# Nanobody variants against a Bifidobacterium asparagine synthase

A phenylalanine on a helix, set among aliphatic side chains and aspartates beside a short strand, marked the site. It belonged to the target, asparagine synthase from Bifidobacterium, of which the sequence here may be a single domain. All structures and binding outcomes were predicted by computation, and none came from an experiment.

Target sequence: MQTDDTMANTSLKDQISLYPKEGGAIVFVNDTGEYLQINEIGRIILDGLMHGKTVEDCTNEIAEEYRADRQIIVRDTERFLADMGKHVRL

Starting nanobody: QWQLVESGGGLVQAGGSLRLSCTASGFTIGLYDTGWYRQTAGNEREWVAFINVKGKTNYADSVKGRFTISRDNAKNTVYLQMNSLKPEDTAVYYCATTGFFSPNSLSWGQGTPVTVSS

Predicted complex (target, then binder):
């Protein structure tokens, strides 16, 4: 959950630091000190959400760029976000 | 159900070539990082080659220049082209993928045996 006054801001910016690396990113969870490793698709999703994109925006872009089945990418993204939700508020 | 099936193994003479396939069902392989591994009797599995979502590849020193990993998203398949095969390449070959979180969620196939005779 964001704590500021705008819909364009995302609470993820306050909860995590995202460190790009080859093939994805490292996620540092500010409150717990945990480090999580994600692949390039996970990075695209989190980066998009941190910059005001919706989940639908992210999945549409991924489906188009990677020619993925939309039902499958939506399912896999929901699973990823549920797992991410164990560490942060989405 | 999420599955990986390796195929393409067999008996080949030294100096020959084989192409192994790793076909995914139930998920889109191009959204996952994929590796090839091999195992000889009595030993741990050994990493061989890797391809990430963006298509960047890496190889173990023992196969560099001889093996090529590639991906065909239309066929939902990752390949390992093995050229200039040597008897020491004899092993069971496995592919494995990771989920959006790494390293947890490796999914493995059953393996495809490769025998290289001298």
């Amino acid at each position: 959950m964001q704590t500021d006054d705008t819909m364009a801001n995302t609470s993820l910016k306050d909860q995590i630091s995202l460190y790009p690396k080859e093939g994805g990113a490292i996620v540092f969870v500010n409150d717990t000190g945990e480090y999580l490793q994600i692949n390039e698709i996970g990075r695209i999703i989190l980066d998009g959400l941190m910059h005001g994109k919706t989940v639908e925006d992210c999945t549409n872009e991924i489906a188009e760029e990677y020619r993925a089945d939309r039902q499958i990418i939506v399912r896999d993204t929901e699973r990823f976000l549920a797992d991410m939700g164990k560490h942060v508020r989405l | 159900q999420w599955q990986l099936v390796e195929s393409g193994g067999g008996l080949v003479q030294a100096g020959g070539s084989l192409r192994l396939s790793c076909t995914a069902s139930g998920f889109t392989i191009g959204l996952y990082d994929t590796g090839w591994y091999r195992q000889t009797a009595g030993n741990e599995r050994e990493w061989v080659a890797f391809i990430n979502v963006k298509g960047k590849t890496n190889y173990a020193d023992s196969v560099k220049g001889r093996f090529t990993i590639s991906r065909d998203n239309a066929k939902n398949t990752v390949y390992l082209q093995m050229n200039s095969l040597k008897p020491e390449d004899t092993a069971v070959y496995y592919c494995a993928t990771t989920g959006f979180f790494s390293p947890n969620s490796l999914s493995w196939g059953q393996g495809t045996p490769v025998t290289v005779s001298s």

Numbering ran sequentially along each chain, without an antibody scheme. In the starting model, the binder's CDR3 laid Phe100 and Phe101 against target Phe80 and made backbone hydrogen bonds to target Gln37 and Asn39. CDR1 and CDR2 both met target Ile41 and Tyr66. Every swap was made in the binder, and each variant was built on and compared with the reference, the best design up to that point.

1. For binding the target, T28D+L31R+F101K was predicted to be strongly detrimental. In the reference, binder Thr28 rested on target Ala68, binder Leu31 on target Ile41, Tyr66, Ala68 and Ile73, and binder Phe101 on target Leu36, Ile38, Phe80, Asp83 and Met84. The variant could not be placed reliably. Charges probably suited these largely nonpolar surfaces poorly, though no single swap could be blamed.

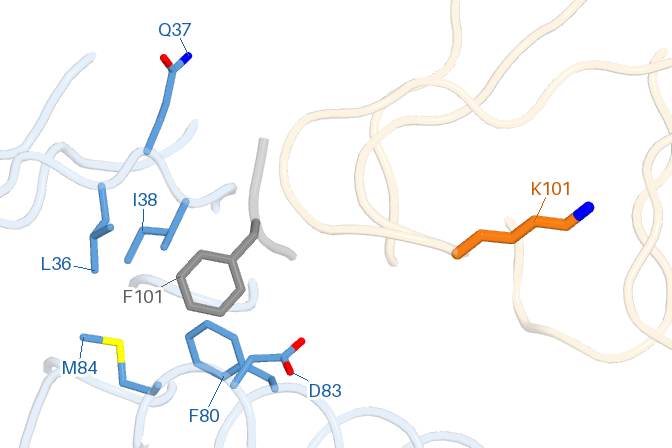
F101K laid onto the reference pose near target Leu36, Phe80 and Met84, with the old side chain gray, the new one orange and target residues blue. In every panel, a dashed line is a polar contact in that particular model; the description keeps to bonds found in a majority of the models.

2. Were the binder to take on T28A+F100Y, the expected result would be a loss of binding. Binder Ala28 only grazed target Ala68, where threonine had packed. Binder Tyr100 kept the backbone bond to target Asn39 and the packing on Ile41, Asp76 and Phe80, but lost Ile45. Either reduction in nonpolar contact may have mattered.

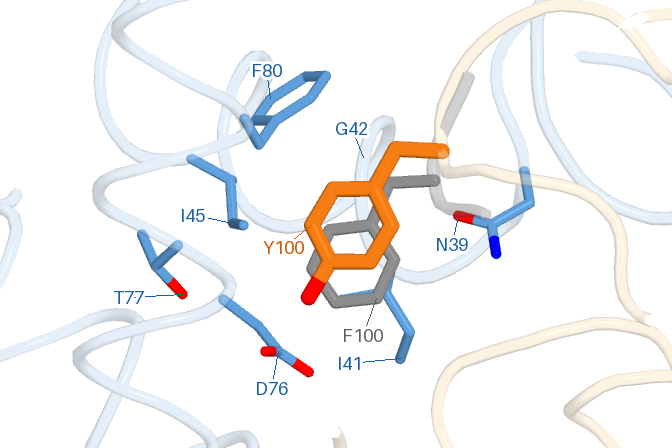
F100Y among target Ile41, Ile45, Asp76 and Phe80.

3. With V53F+K54N included, the binder was predicted to fall far short of the reference. In CDR2, Val53 had fitted against target Glu40, Ile41 and Tyr66, while binder Lys54 lay along that glutamate. No dependable bound arrangement emerged. The ring may have been too bulky, or the positive charge near the acid may have been missed.

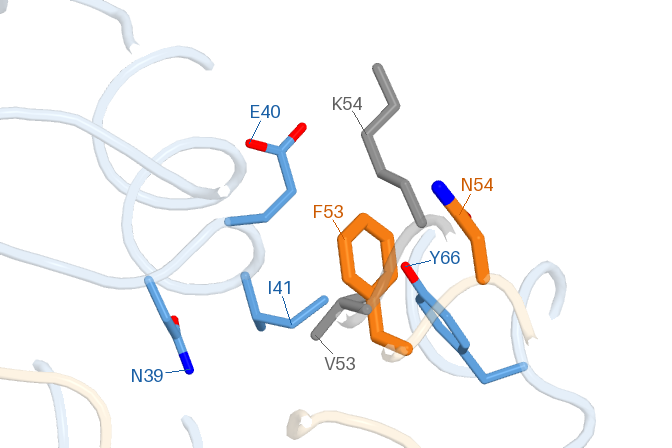
V53F+K54N beside target Glu40, Ile41 and Tyr66.

4. Following T28I+K54Y+F100Y, the target was predicted to be bound far more weakly than by the reference. The swaps enlarged side chains in all three CDRs, which had touched target Ala68, Glu40 and the pocket around Ile45, respectively. The variant's placement was uncertain, so contacts could not identify a cause.

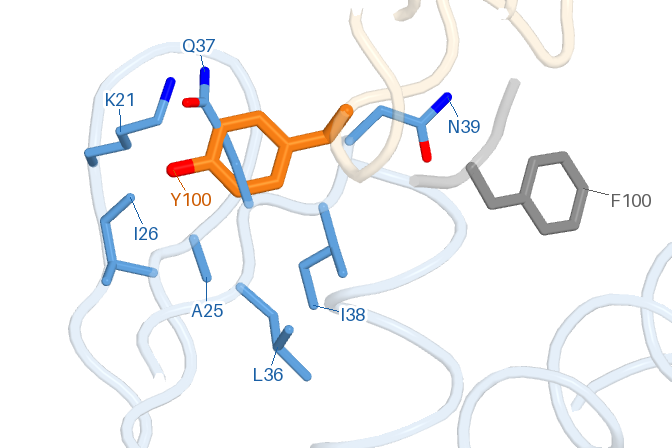
F100Y laid onto the reference pose, with target Leu36, Gln37, Ile38 and Asn39 among the residues drawn.

5. The next variant carried Y32W+D33Y+F101I. Relative to the reference, its computed affinity was sharply lowered, and its pose was unreliable. Tryptophan lacked the hydroxyl with which binder Tyr32 presumably made its hydrogen bond to target Asp76. Binder Asp33 had only brushed target Gly23 and Asn39, while isoleucine at binder position 101 offered target Phe80 no ring. These effects could not be separated.

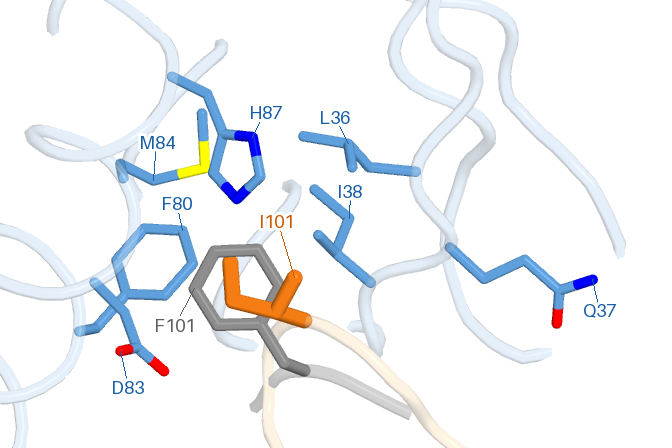
F101I near target Leu36, Ile38, Phe80 and Met84.

6. As far as modelled binding went, V53F+K54R+F100Y was strongly detrimental. Arginine preserved the charge beside target Glu40, yet no convincing complex formed. Added bulk at binder positions 53 and 100, both of which had leaned on target Ile41, was a possible cause.

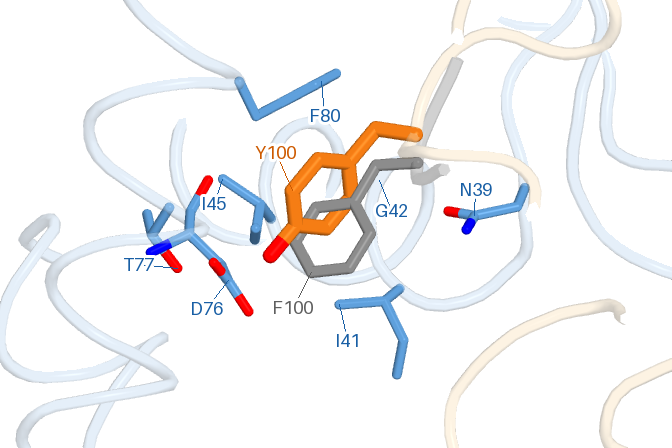
F100Y with target Asn39, Ile41, Ile45 and Phe80.

7. Were the binder to adopt V53L+F100H, the predicted result would be a large loss of binding. The variant had no trustworthy pose. Histidine, smaller and more polar than phenylalanine, seemed a poor partner for target Ile41, Ile45 and Phe80, although leucine may also have spoiled the fit against target Tyr66.

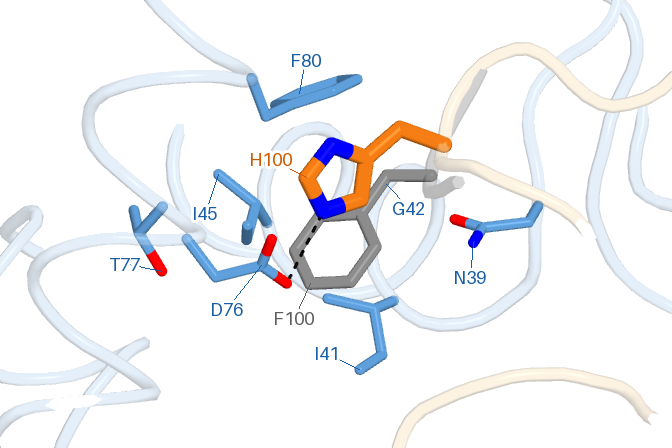
F100H among target Ile41, Ile45 and Phe80.

8. With F100Y as its only swap, the binder was expected to underperform the reference by a wide margin. Binder Phe100 had filled the space between target Ile41, Ile45, Asp76 and Phe80, and adding a hydroxyl left the pose unresolved. Burying a polar group there was probably costly. The contacts did not explain why variant 2, which shared this swap, suffered less.

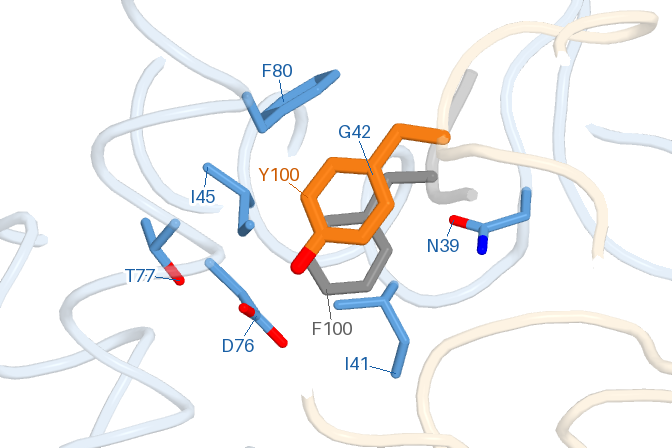
F100Y with target Ile41, Gly42, Ile45 and Thr77.

9. Following T28I+N52Y+F100Y, the target was predicted to be bound better than by the reference. Binder Ile28 kept target Ala68 and also reached Ile72. Binder Tyr52 lay against the target loop at Glu22 and Gly23, where asparagine had scarcely reached Gly23. Binder Tyr100 retained the old pocket contacts and added packing on target Asn39. The wider CDR1 and CDR2 contacts plausibly outweighed a swap that had been unfavorable alone. All three swaps were carried forward in the new reference.

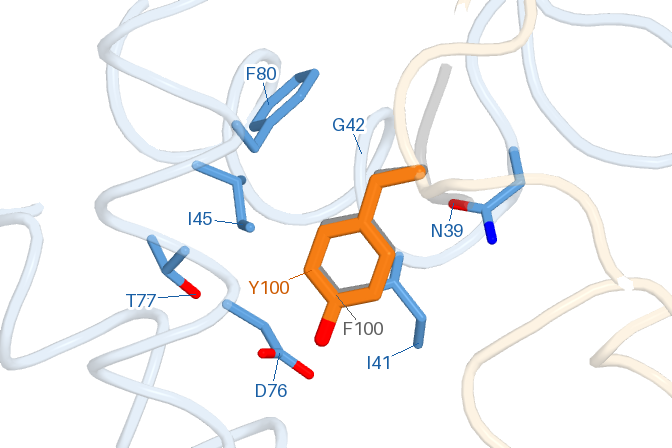
F100Y beside target Asn39, Ile45, Asp76 and Phe80.

10. The next variant carried Y100V. Its predicted affinity was lower than that of the reference. Binder Val100 held the backbone bond to target Asn39 and still packed there and on Phe80, but lost Ile41, Ile45 and Asp76. Valine appeared too short to fill the pocket, so being nonpolar was not enough.

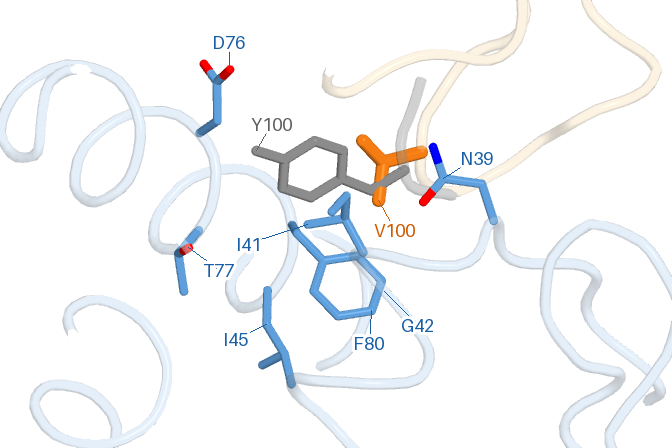
Y100V among target Asn39, Ile41, Ile45 and Phe80.

11. For predicted binding, Y52R was strongly detrimental. Binder Tyr52 had covered target Glu22 and Gly23, and with arginine the complex could not be modelled with confidence. Although arginine might have paired with the glutamate, a flat ring lying over the glycine backbone seemed to suit this loop better.

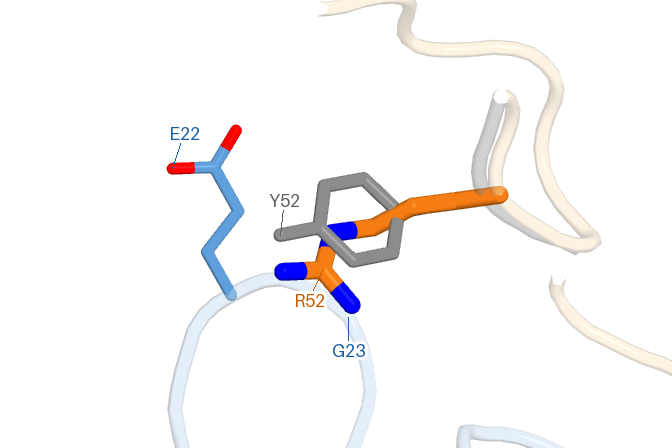
Y52R beside target Glu22 and Gly23.

12. Were the binder to take on G30L+S102H, the computed result would be a large loss of binding. Binder Leu30 only skimmed target Tyr66 and Ala68, little more than glycine had done, and binder His102 lost the serine's backbone bond to target Gln37. CDR1 also rearranged: its Ile28 left target Ala68, its Leu31 traded target Tyr66 for Asp76, and its Gly26 backbone bond moved from target Arg75 to Arg79. Either the broken strand pairing or this shift could have been responsible.

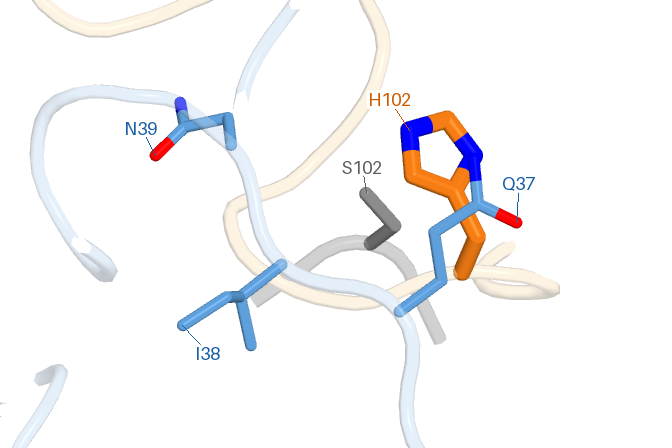
S102H alongside target Gln37, Ile38 and Asn39.

13. With G30T+F101Y included, the binder was predicted to outbind the reference. Binder Tyr101 kept target Leu36, Phe80, Asp83 and His87, exchanged Ile38 for Met84, and gained a hydrogen bond to His87. Binder Thr30 made no lasting contact, where glycine had grazed target Tyr66. A ring that preserved packing while finding a polar partner looked the likelier contributor, but neither swap was tested alone. Both passed into the new reference.

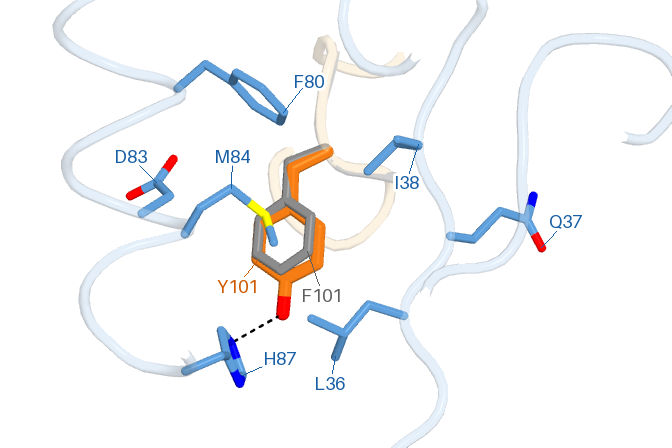
F101Y among target Leu36, Phe80, Met84 and His87.

14. Following I28P+D33N+Y101L, the target was expected to be bound less well than by the reference. Binder Pro28 still met target Ala68 and Ile72. Binder Asn33 gained a hydrogen bond to the target Gly23 backbone, as did binder Asn58 to target Glu22. Binder Leu101, however, lost target Leu36 and all contact with His87, which may have outweighed those gains.

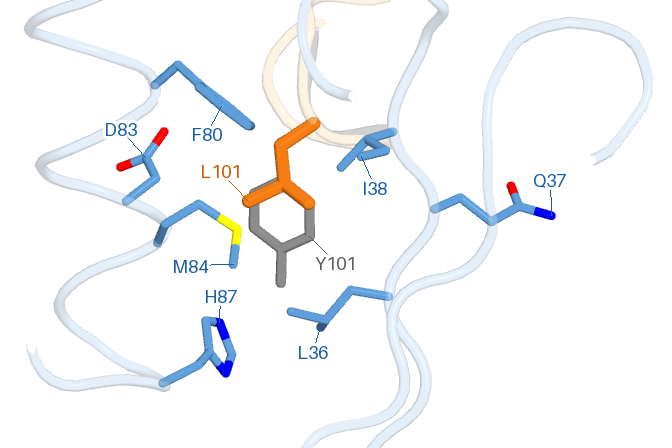
Y101L near target Leu36, Phe80, Asp83 and His87.

15. The next variant carried G99N+Y101N+S102Y. Relative to the reference, its modelled affinity was greatly lowered, and no credible pose was found. In CDR3, Gly99 had barely reached target Asn39, and Ser102 had bonded to and packed against target Gln37. Enlarging both may have crowded the strand, while asparagine at binder position 101 removed the ring from the patch around target Phe80.

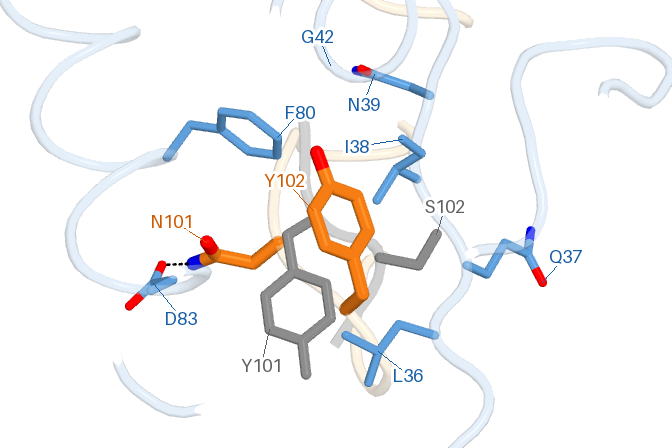
Y101N+S102Y with target Leu36, Gln37, Asn39 and Phe80.

16. As far as predicted binding went, Y100F was beneficial. Binder Phe100 made the same contacts as tyrosine, with target Asn39, Ile41, Ile45, Asp76 and Phe80. Elsewhere, binder Tyr101 stopped packing on target His87 while keeping its hydrogen bond, and binder Asn104 lost a hydrogen bond to target Asp83. The contacts thus did not explain the gain, although relief from burying a hydroxyl would agree with variant 8. This variant became the reference.

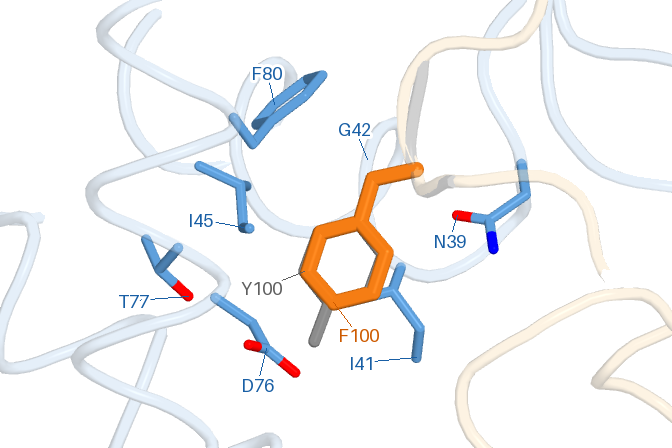
Y100F among target Ile41, Ile45, Asp76 and Phe80.

17. Were the binder to adopt T30R+V53H+K56N, the expected result would be a large loss of binding. Its position on the target was left in doubt. Binder Thr30 had made only glancing contact with target Tyr66, but binder Lys56 had formed a salt bridge with target Glu22, which asparagine could not replace. Histidine also put a polar ring where binder Val53 had met target Ile41 and Tyr66. Any of the swaps may have contributed.

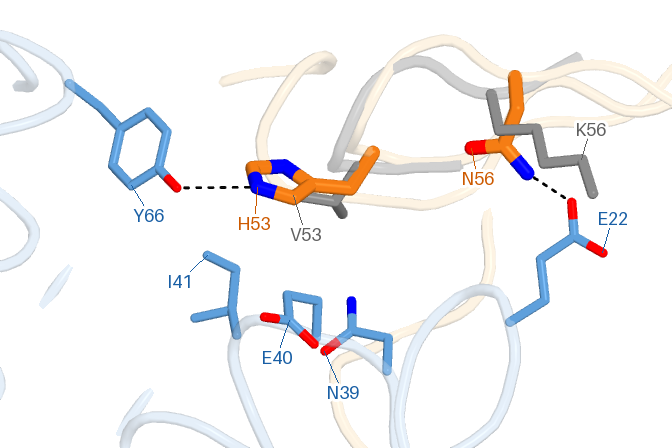
V53H+K56N near target Glu22, Glu40, Ile41 and Tyr66.

18. With D33Y+Y101L+S102L included, the binder was predicted to trail far behind the reference. Binder Tyr33 packed on target Gly23 and Asn39 and bonded to the Gly23 backbone. Binder Leu102 kept the backbone bond to target Gln37 and extended its packing to Ile38 and Asn39. Binder Leu101 held its packing but lost the hydrogen bond to target His87. That loss echoed variant 14, though the contacts did not readily account for so large a drop.

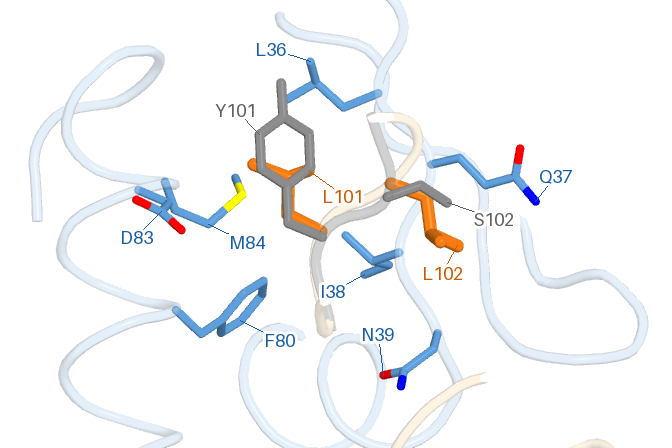
Y101L+S102L with target Leu36, Gln37, Phe80 and Met84.

The best design overall was variant 16, which differed from the start by T28I+G30T+N52Y+F101Y and was predicted to bind far better, with a confidently modelled interface.

Final sequence: QWQLVESGGGLVQAGGSLRLSCTASGFIITLYDTGWYRQTAGNEREWVAFIYVKGKTNYADSVKGRFTISRDNAKNTVYLQMNSLKPEDTAVYYCATTGFYSPNSLSWGQGTPVTVSS

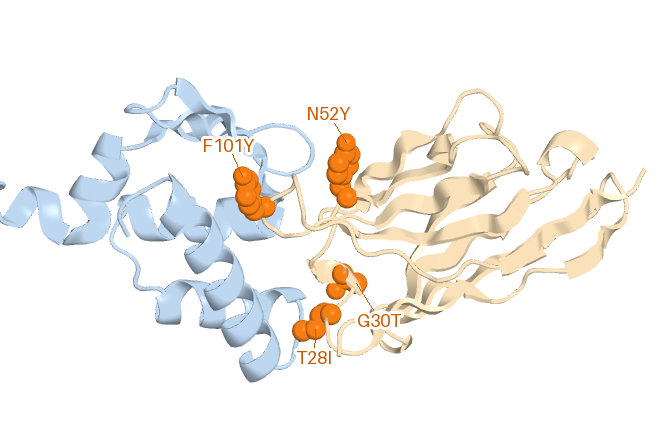
The whole final complex, with the target pale blue, the binder pale orange and the side chains changed by T28I+G30T+N52Y+F101Y as orange spheres.

The predictions favored a binder anchored by adjacent CDR3 rings with different jobs. At position 100, phenylalanine suited the pocket lined by target Ile41, Ile45 and Phe80 better than tyrosine, which in turn did better than valine. At position 101, the best design used tyrosine to cover target Leu36, Phe80 and Met84 and hydrogen-bond to His87. The backbone of binder Phe100 and Ser102 paired with target Asn39 and Gln37.

Around that anchor, the predictions favored tyrosine over arginine at binder position 52, against the target's Glu22 and Gly23 loop. The best design also set aliphatic Ile28, Leu31 and Val53 on the target surface spanning Ile41, Tyr66, Ala68, Ile72 and Ile73, and paired binder Tyr32 with target Asp76 and binder Lys56 with target Glu22, although none of these was varied alone. On the evidence of combined swaps, the things to avoid in the binder were charges on the nonpolar patches, larger side chains at positions 53 and 102, and loss of the ring at 101, even when new contacts appeared elsewhere.